The target is the DUF732 domain-containing protein from Mycobacterium.

Target sequence: MVATPTPPAHADEDSYIATLDVMGVPYRNRSAAIQFGNVLCRELESGTPFGALVDLTTSDGYYSAYQAKALIGAAVGGLCPQEQASVPTE

Starting binder: MSKKEKQILEVRRALNRLLLKFLKAIIFNGDGASAEEKSIIRKAIEEAEKAVKIIEEGSEEEAEEAFKKSMRKFEEYEKALDEAIKKSR

Computed backbone of the complex, before any changes:
Amino acid sequence: MVATPTPPAHADEDSYIATLDVMGVPYRNRSAAIQFGNVLCRELESGTPFGALVDLTTSDGYYSAYQAKALIGAAVGGLCPQEQASVPTE
Amino acid sequence: MSKKEKQILEVRRALNRLLLKFLKAIIFNGDGASAEEKSIIRKAIEEAEKAVKIIEEGSEEEAEEAFKKSMRKFEEYEKALDEAIKKSR
């Protein structure tokens, strides 16, 4: 099998967005949603516990706890897979 | 974790709280950010960068002053951002 070229940097962003679509997490601005995921990744990388990050994500009343967990899971899966251990299974 | 490392972490977390609030408003309103919202976020980023530099390079006393000042500024920025978001809705 010939090795395929590495996808562009935006390939991980496409995976993150696709996961949000599948999980029914709303967004009206793709670029802002991606930047949100990047902030979530930075918080996990700095050692913010998962529960504290859920609380930050649900603050201001836009997202439910379910949606917040979905966002964090999607960000880890698509944007910062090295943080997989930071997200509880299931 | 050293006191300075804890202070830097708290400055970055305060900035990220503002960034998440800003981004949520854009995500749910659909429009781009207003000039006022962008100005507030730019100021918050600059304040965080300035505070972190002083904390890293300064004495313990200088670091404590920069940390406290930045927390007050982030509170002011959060109020301003809430008002700017309300205007854009």

All structures and outcomes here are a model's predictions, and none has been checked by experiment.

Q: With the starting binder as the parent sequence, what do K24Y in its first helix and G30P in the following loop do?

A: The variant is predicted to bind far worse. Binder K24 lies against target F36, Y62 and Y63, hydrogen-bonds to L56, T57 and S59, and forms a salt bridge with D60. Tyrosine lacks the charge for that bridge, but the model cannot place this variant reliably, so its contacts are unknown.

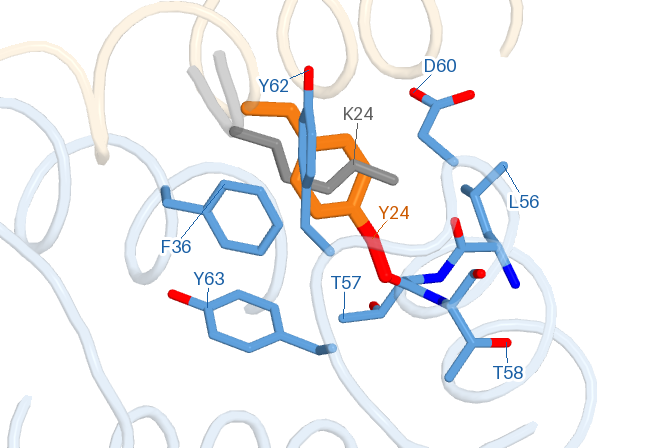
K24Y, old side chain gray and new orange, with target residues including F36, D60 and Y63 in blue. Each close-up shows one of several predicted models, with close polar atoms joined by dashes; only those that persist from model to model count as bonds in the text.

Q: What follows from L20V in the first helix and R89Q at the binder's end?

A: A much weaker binder is expected. V20 touches target F36, V39 and L56, as leucine does, and Q89 adds a hydrogen bond to target Y62, while binder K21 stops packing against target D60. The shorter valine may fill the hydrophobic surface less well, though the contacts hardly explain so large a drop.

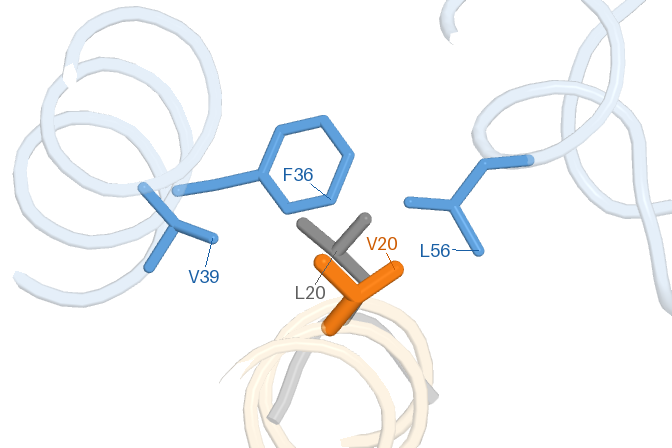
L20V beside target F36, V39 and L56.

Q: What if G30P is paired with K24L?

A: This design is predicted to bind better and becomes the parent sequence. L24 trades lysine's polar bonds for packing against target F36, T57, D60 and Y63, and P30 settles against target R28, which glycine only grazes. Binder L20 also reaches target L40. Only position 24 differs from the first step, so leucine is favored over tyrosine, perhaps because it fits more easily among the target's aromatic rings.

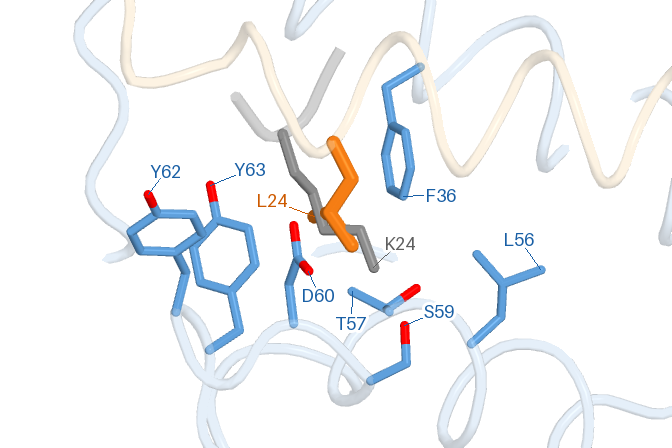
K24L among target F36, T57, D60, Y62 and Y63.

Q: How do the larger side chains of L23F and F28W fare?

A: Predicted binding is about unchanged, and the parent sequence stays. In the helix, F23 keeps target Q35 and F36 and exchanges A32 for V39. In the loop, W28 keeps target P26, Y62 and Y63 and exchanges Y27 for R28. The added bulk seems merely to redistribute the packing.

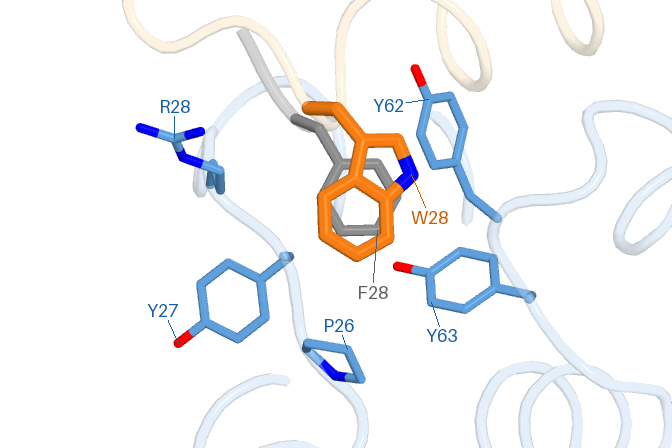
F28W near target P26, Y27, R28, Y62 and Y63.

Q: What about the neighboring substitutions L24E and A25M?

A: By the model, this variant is far less likely to bind, and no dependable pose emerges. Glutamate would put a negative charge where L24 meets target F36 and D60, plausibly repelling the aspartate. Binder A25 only brushes that aspartate, and methionine's share in the outcome is unknown.

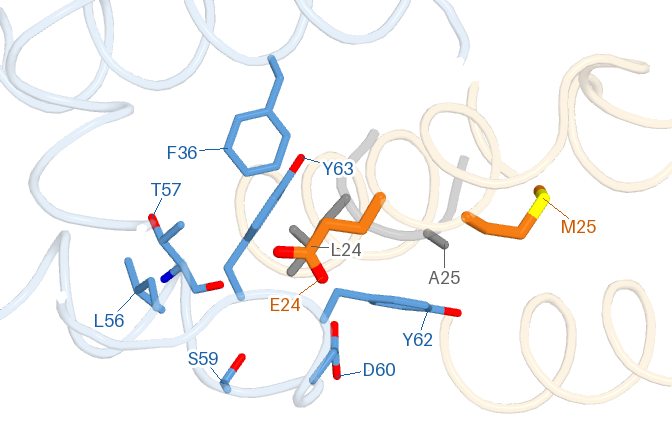
L24E and A25M with target F36, D60, Y62 and Y63.

Q: What happens with L24R, together with E62D in the binder's third helix?

A: The pair is predicted to destabilize the complex greatly. R24 hydrogen-bonds to target S59 and the L56 backbone and forms a salt bridge with D60, but loses leucine's packing against T57 and Y63. Binder position 62 makes no lasting contact either way. The new bonds may not repay the cost of pulling a charged group out of water.

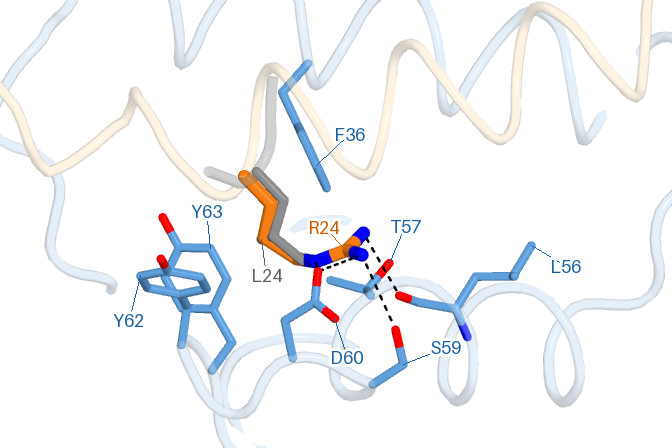
L24R with target F36, L56, S59, D60 and Y62.

Q: How does the binder respond to R13Q in the first helix and F28M in the loop?

A: It is expected to be a stronger binder, and both substitutions enter the parent sequence. R13 hydrogen-bonds to target S46, whereas Q13 reaches both S46 and T48, and binder N16 gains a hydrogen bond to target R42. The flexible M28 keeps target P26, Y27 and Y62 and swaps Y63 for R28. Either substitution, or both, could be responsible.

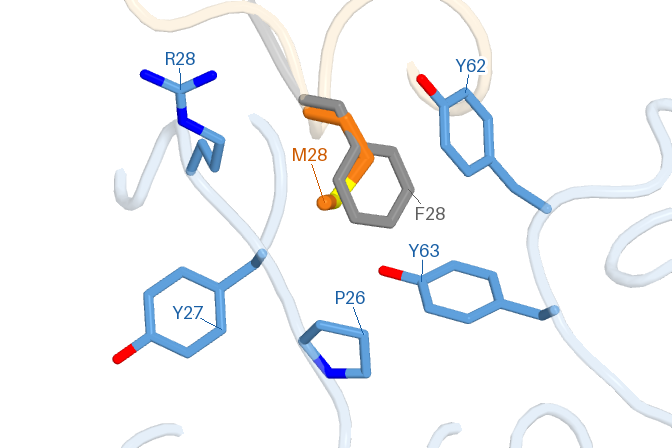
F28M beside target P26, Y27, R28, Y62 and Y63.

Q: What comes of L9I, early in the first helix, with the reversal M28F?

A: Predicted binding is worse. I9 loses leucine's contact with target S46, and F28 returns from target R28 to Y63. Binder I27 gains packing against target Y27, A32 and F36, so added contacts need not mean a better design.

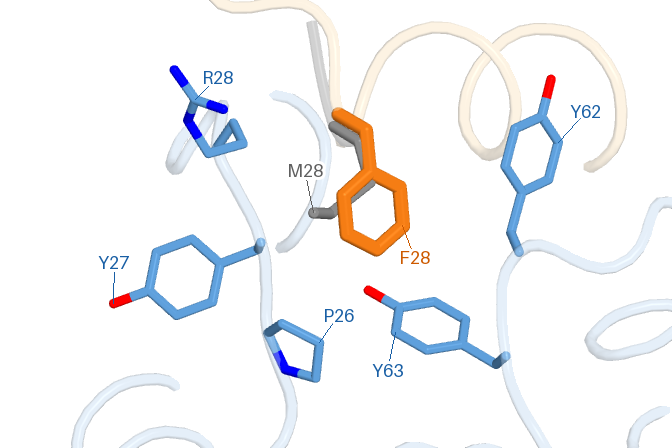
M28F with target P26, Y27, R28, Y62 and Y63.

Q: What do N16D and L24A, both in the first helix, do?

A: They are predicted to destabilize the complex. Binder N16 hydrogen-bonds to target R42 and E43, while aspartate forms a salt bridge with R42 but sits near the like charge of E43. The small A24 touches target Y62 and Y63 but no longer F36, T57 or D60. Repulsion and lost packing may both contribute.

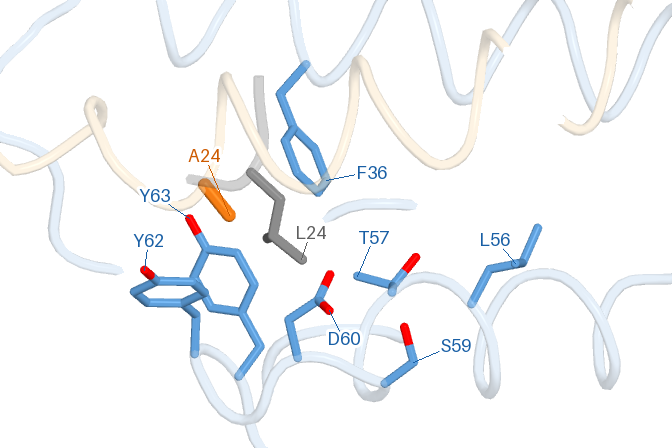
L24A among target F36, T57, D60, Y62 and Y63.

Q: How about K21Y in the helix and N29H in the loop?

A: The model makes binding much less likely. Binder K21 only skims target L56, and tyrosine finds no steady partner. Binder N29 has a backbone hydrogen bond with target N29, which histidine scarcely contacts. Hydrogen bonds from binder Q13 to target S46 and binder N16 to target R42 also vanish, suggesting a disturbance along the helix.

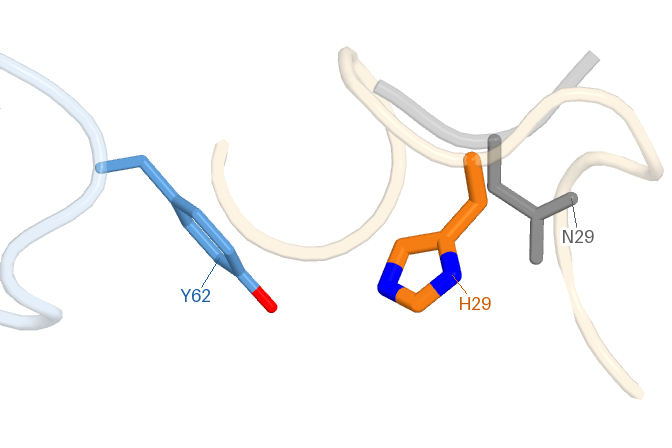
N29H shown with target Y62.

Q: What if M28F is combined with Q13N?

A: The variant is predicted to bind far worse, and its placement is uncertain. Asparagine is one carbon shorter than glutamine and may fail to span target S46 and T48. F28 might again give up target R28, so neither substitution can be singled out.

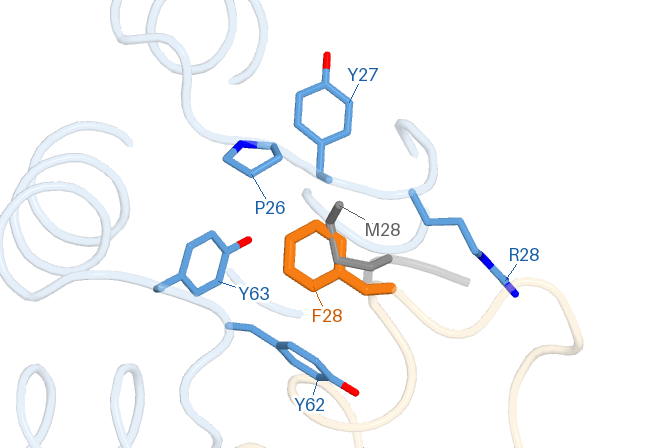
M28F near target P26, Y27, R28, Y62 and Y63.

Q: What is the effect of L20F with N29M?

A: This is expected to be a far weaker binder, with no trustworthy pose. Binder L20 nestles among target F36, V39, L40 and L56, where a rigid ring may not fit. Methionine could also unsettle the loop's backbone bond to target N29.

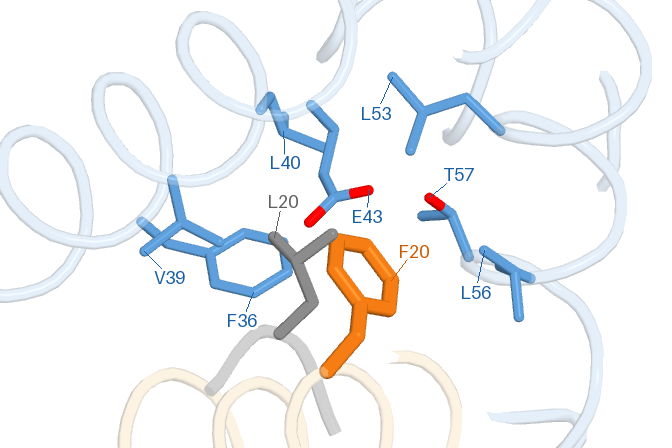
L20F among target F36, V39, L40 and L56.

Q: Where do R12L and L23M in the first helix lead?

A: They lead to much worse predicted binding, and the model settles on no clear arrangement. Binder L23 rests on target A32, Q35 and F36, and methionine may match that surface less well. Binder R12 has no steady target contact, so the parent's contacts cannot explain any part it plays.

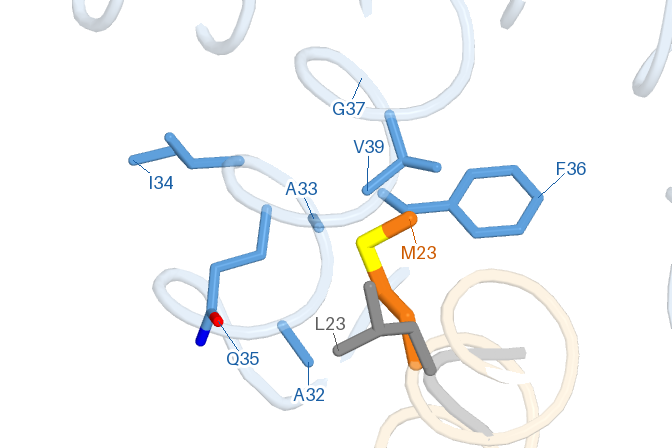
L23M, laid onto the parent's pose, beside target A32, Q35 and F36.

Q: What happens when Q13R and L24K restore two starting residues?

A: The design is less likely to bind, by the model. K24 regains a hydrogen bond to target S59 and the D60 salt bridge but loses packing against T57 and Y63. R13 keeps target S46 without T48, and binder L20 leaves target L40 and L56. As with R24, polar bonds seem a poor exchange for leucine's packing.

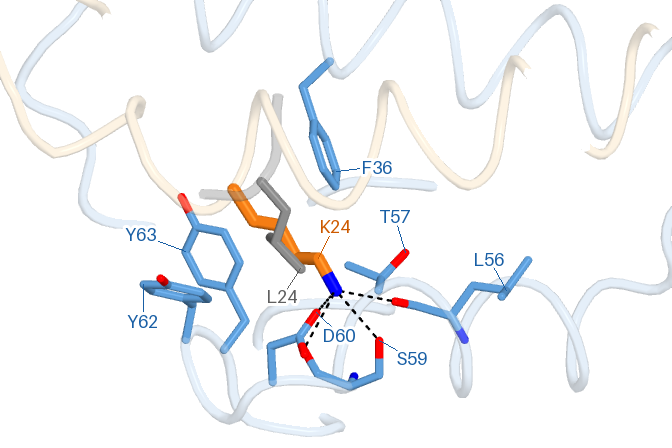
L24K with target F36, L56, S59, D60 and Y62.

Q: How do the charged substitutions L20K and L23E fare?

A: They are predicted to destabilize the complex severely. K20 forms a salt bridge with target E43, and E23 with target R42, but the binder shifts and both positions lose the leucines' contact with target F36. The charge pairs apparently cannot replace that hydrophobic packing.

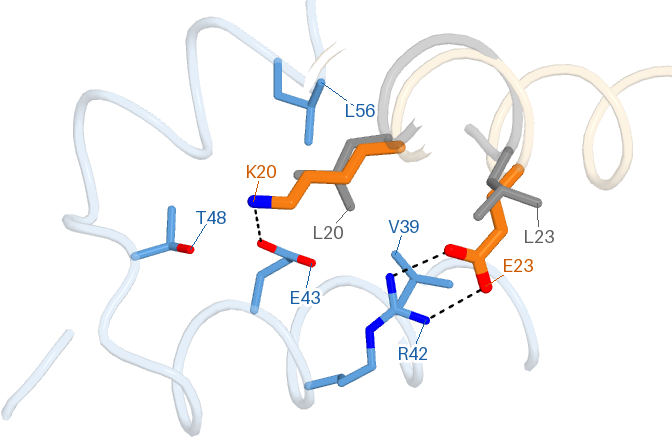
L20K and L23E, with the parent laid onto the new pose, near target V39, R42, E43 and L56.

Q: What results from L23A and L24H?

A: A far weaker binder is expected, and it cannot be positioned with confidence. Both leucines lean on target F36 in the parent. Alanine removes most of one side chain and histidine makes the other more polar, probably leaving that ring poorly covered.

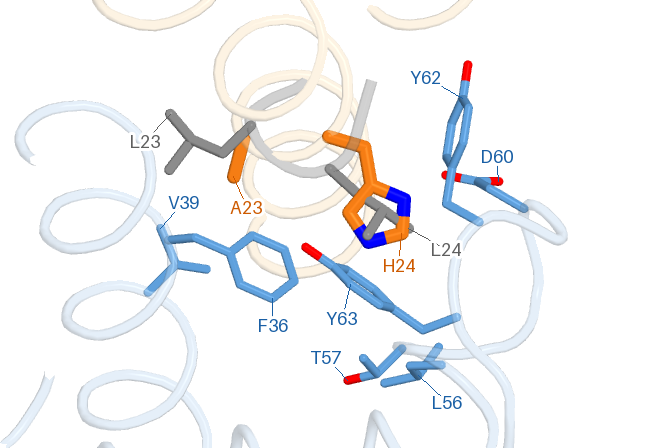
L24H and L23A near target F36, V39, D60 and Y63.

Q: And Q13R together with L23G?

A: Binding becomes far less likely by the model, which offers no reliable pose. Glycine removes the side chain that meets target A32, Q35 and F36, and it tends to loosen helices. Arginine may again forfeit the bond to target T48.

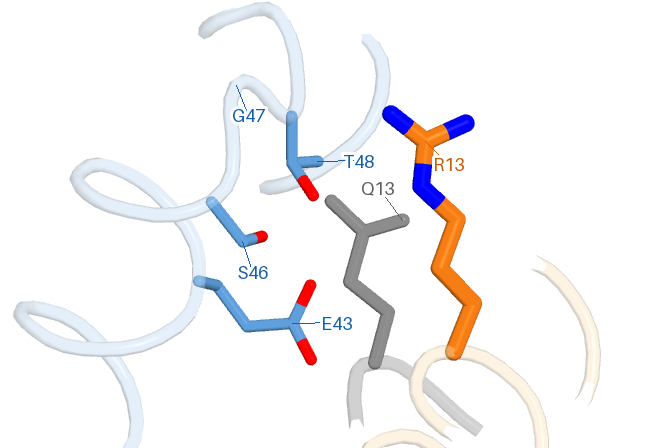
Q13R beside target E43, S46, G47 and T48.

Q: What do L23V and P30S do?

A: The variant is predicted to bind much worse. V23 still touches target A32, Q35 and F36, but S30 only grazes target R28, where proline packs. Binder Q13 and N16 lose their bonds to target S46 and R42, respectively. Valine's lower helix preference and a floppier loop are both possible causes.

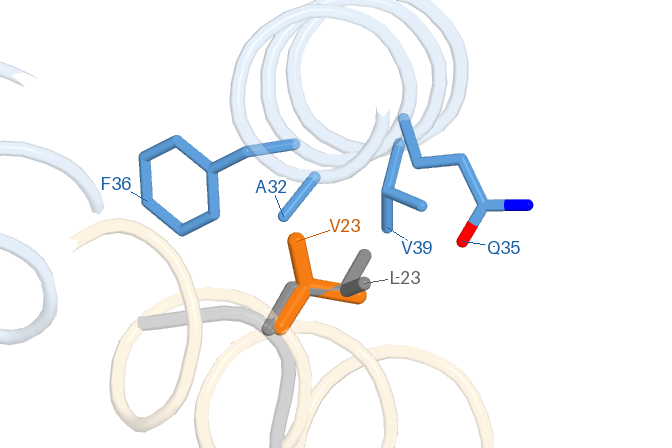
L23V beside target A32, Q35, F36 and V39.

The best design overall carries R13Q, K24L, F28M and G30P. It has a confidently modelled interface and is predicted to bind better than the starting binder.

Final sequence: MSKKEKQILEVRQALNRLLLKFLLAIIMNPDGASAEEKSIIRKAIEEAEKAVKIIEEGSEEEAEEAFKKSMRKFEEYEKALDEAIKKSR

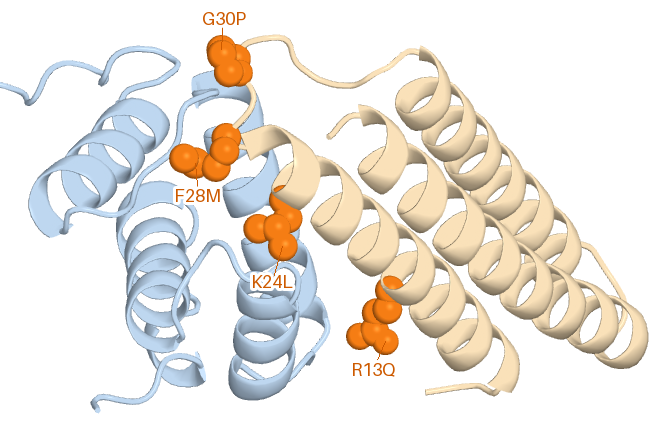
The whole final complex, target pale blue and binder pale orange, with side chains that differ from the start as orange spheres.

Against this target, the predictions favor a helix that sets leucines 20, 23 and 24 around target F36. Further along, they favor neutral amides, with binder Q13 bonding to target S46 and T48 and binder N16 to target R42 and E43. At the helix's end, binder I27 and N29 supply backbone hydrogen bonds, while a flexible, hydrophobic M28 and a rigid P30 lie against target R28.

The predictions argue against charging or shrinking the three leucines, even when salt bridges result, and against rings at binder positions 20 and 24. Larger aromatics at 23 and 28 are tolerated together, without gain. Because substitutions come in pairs, most preferences at single positions remain inferences.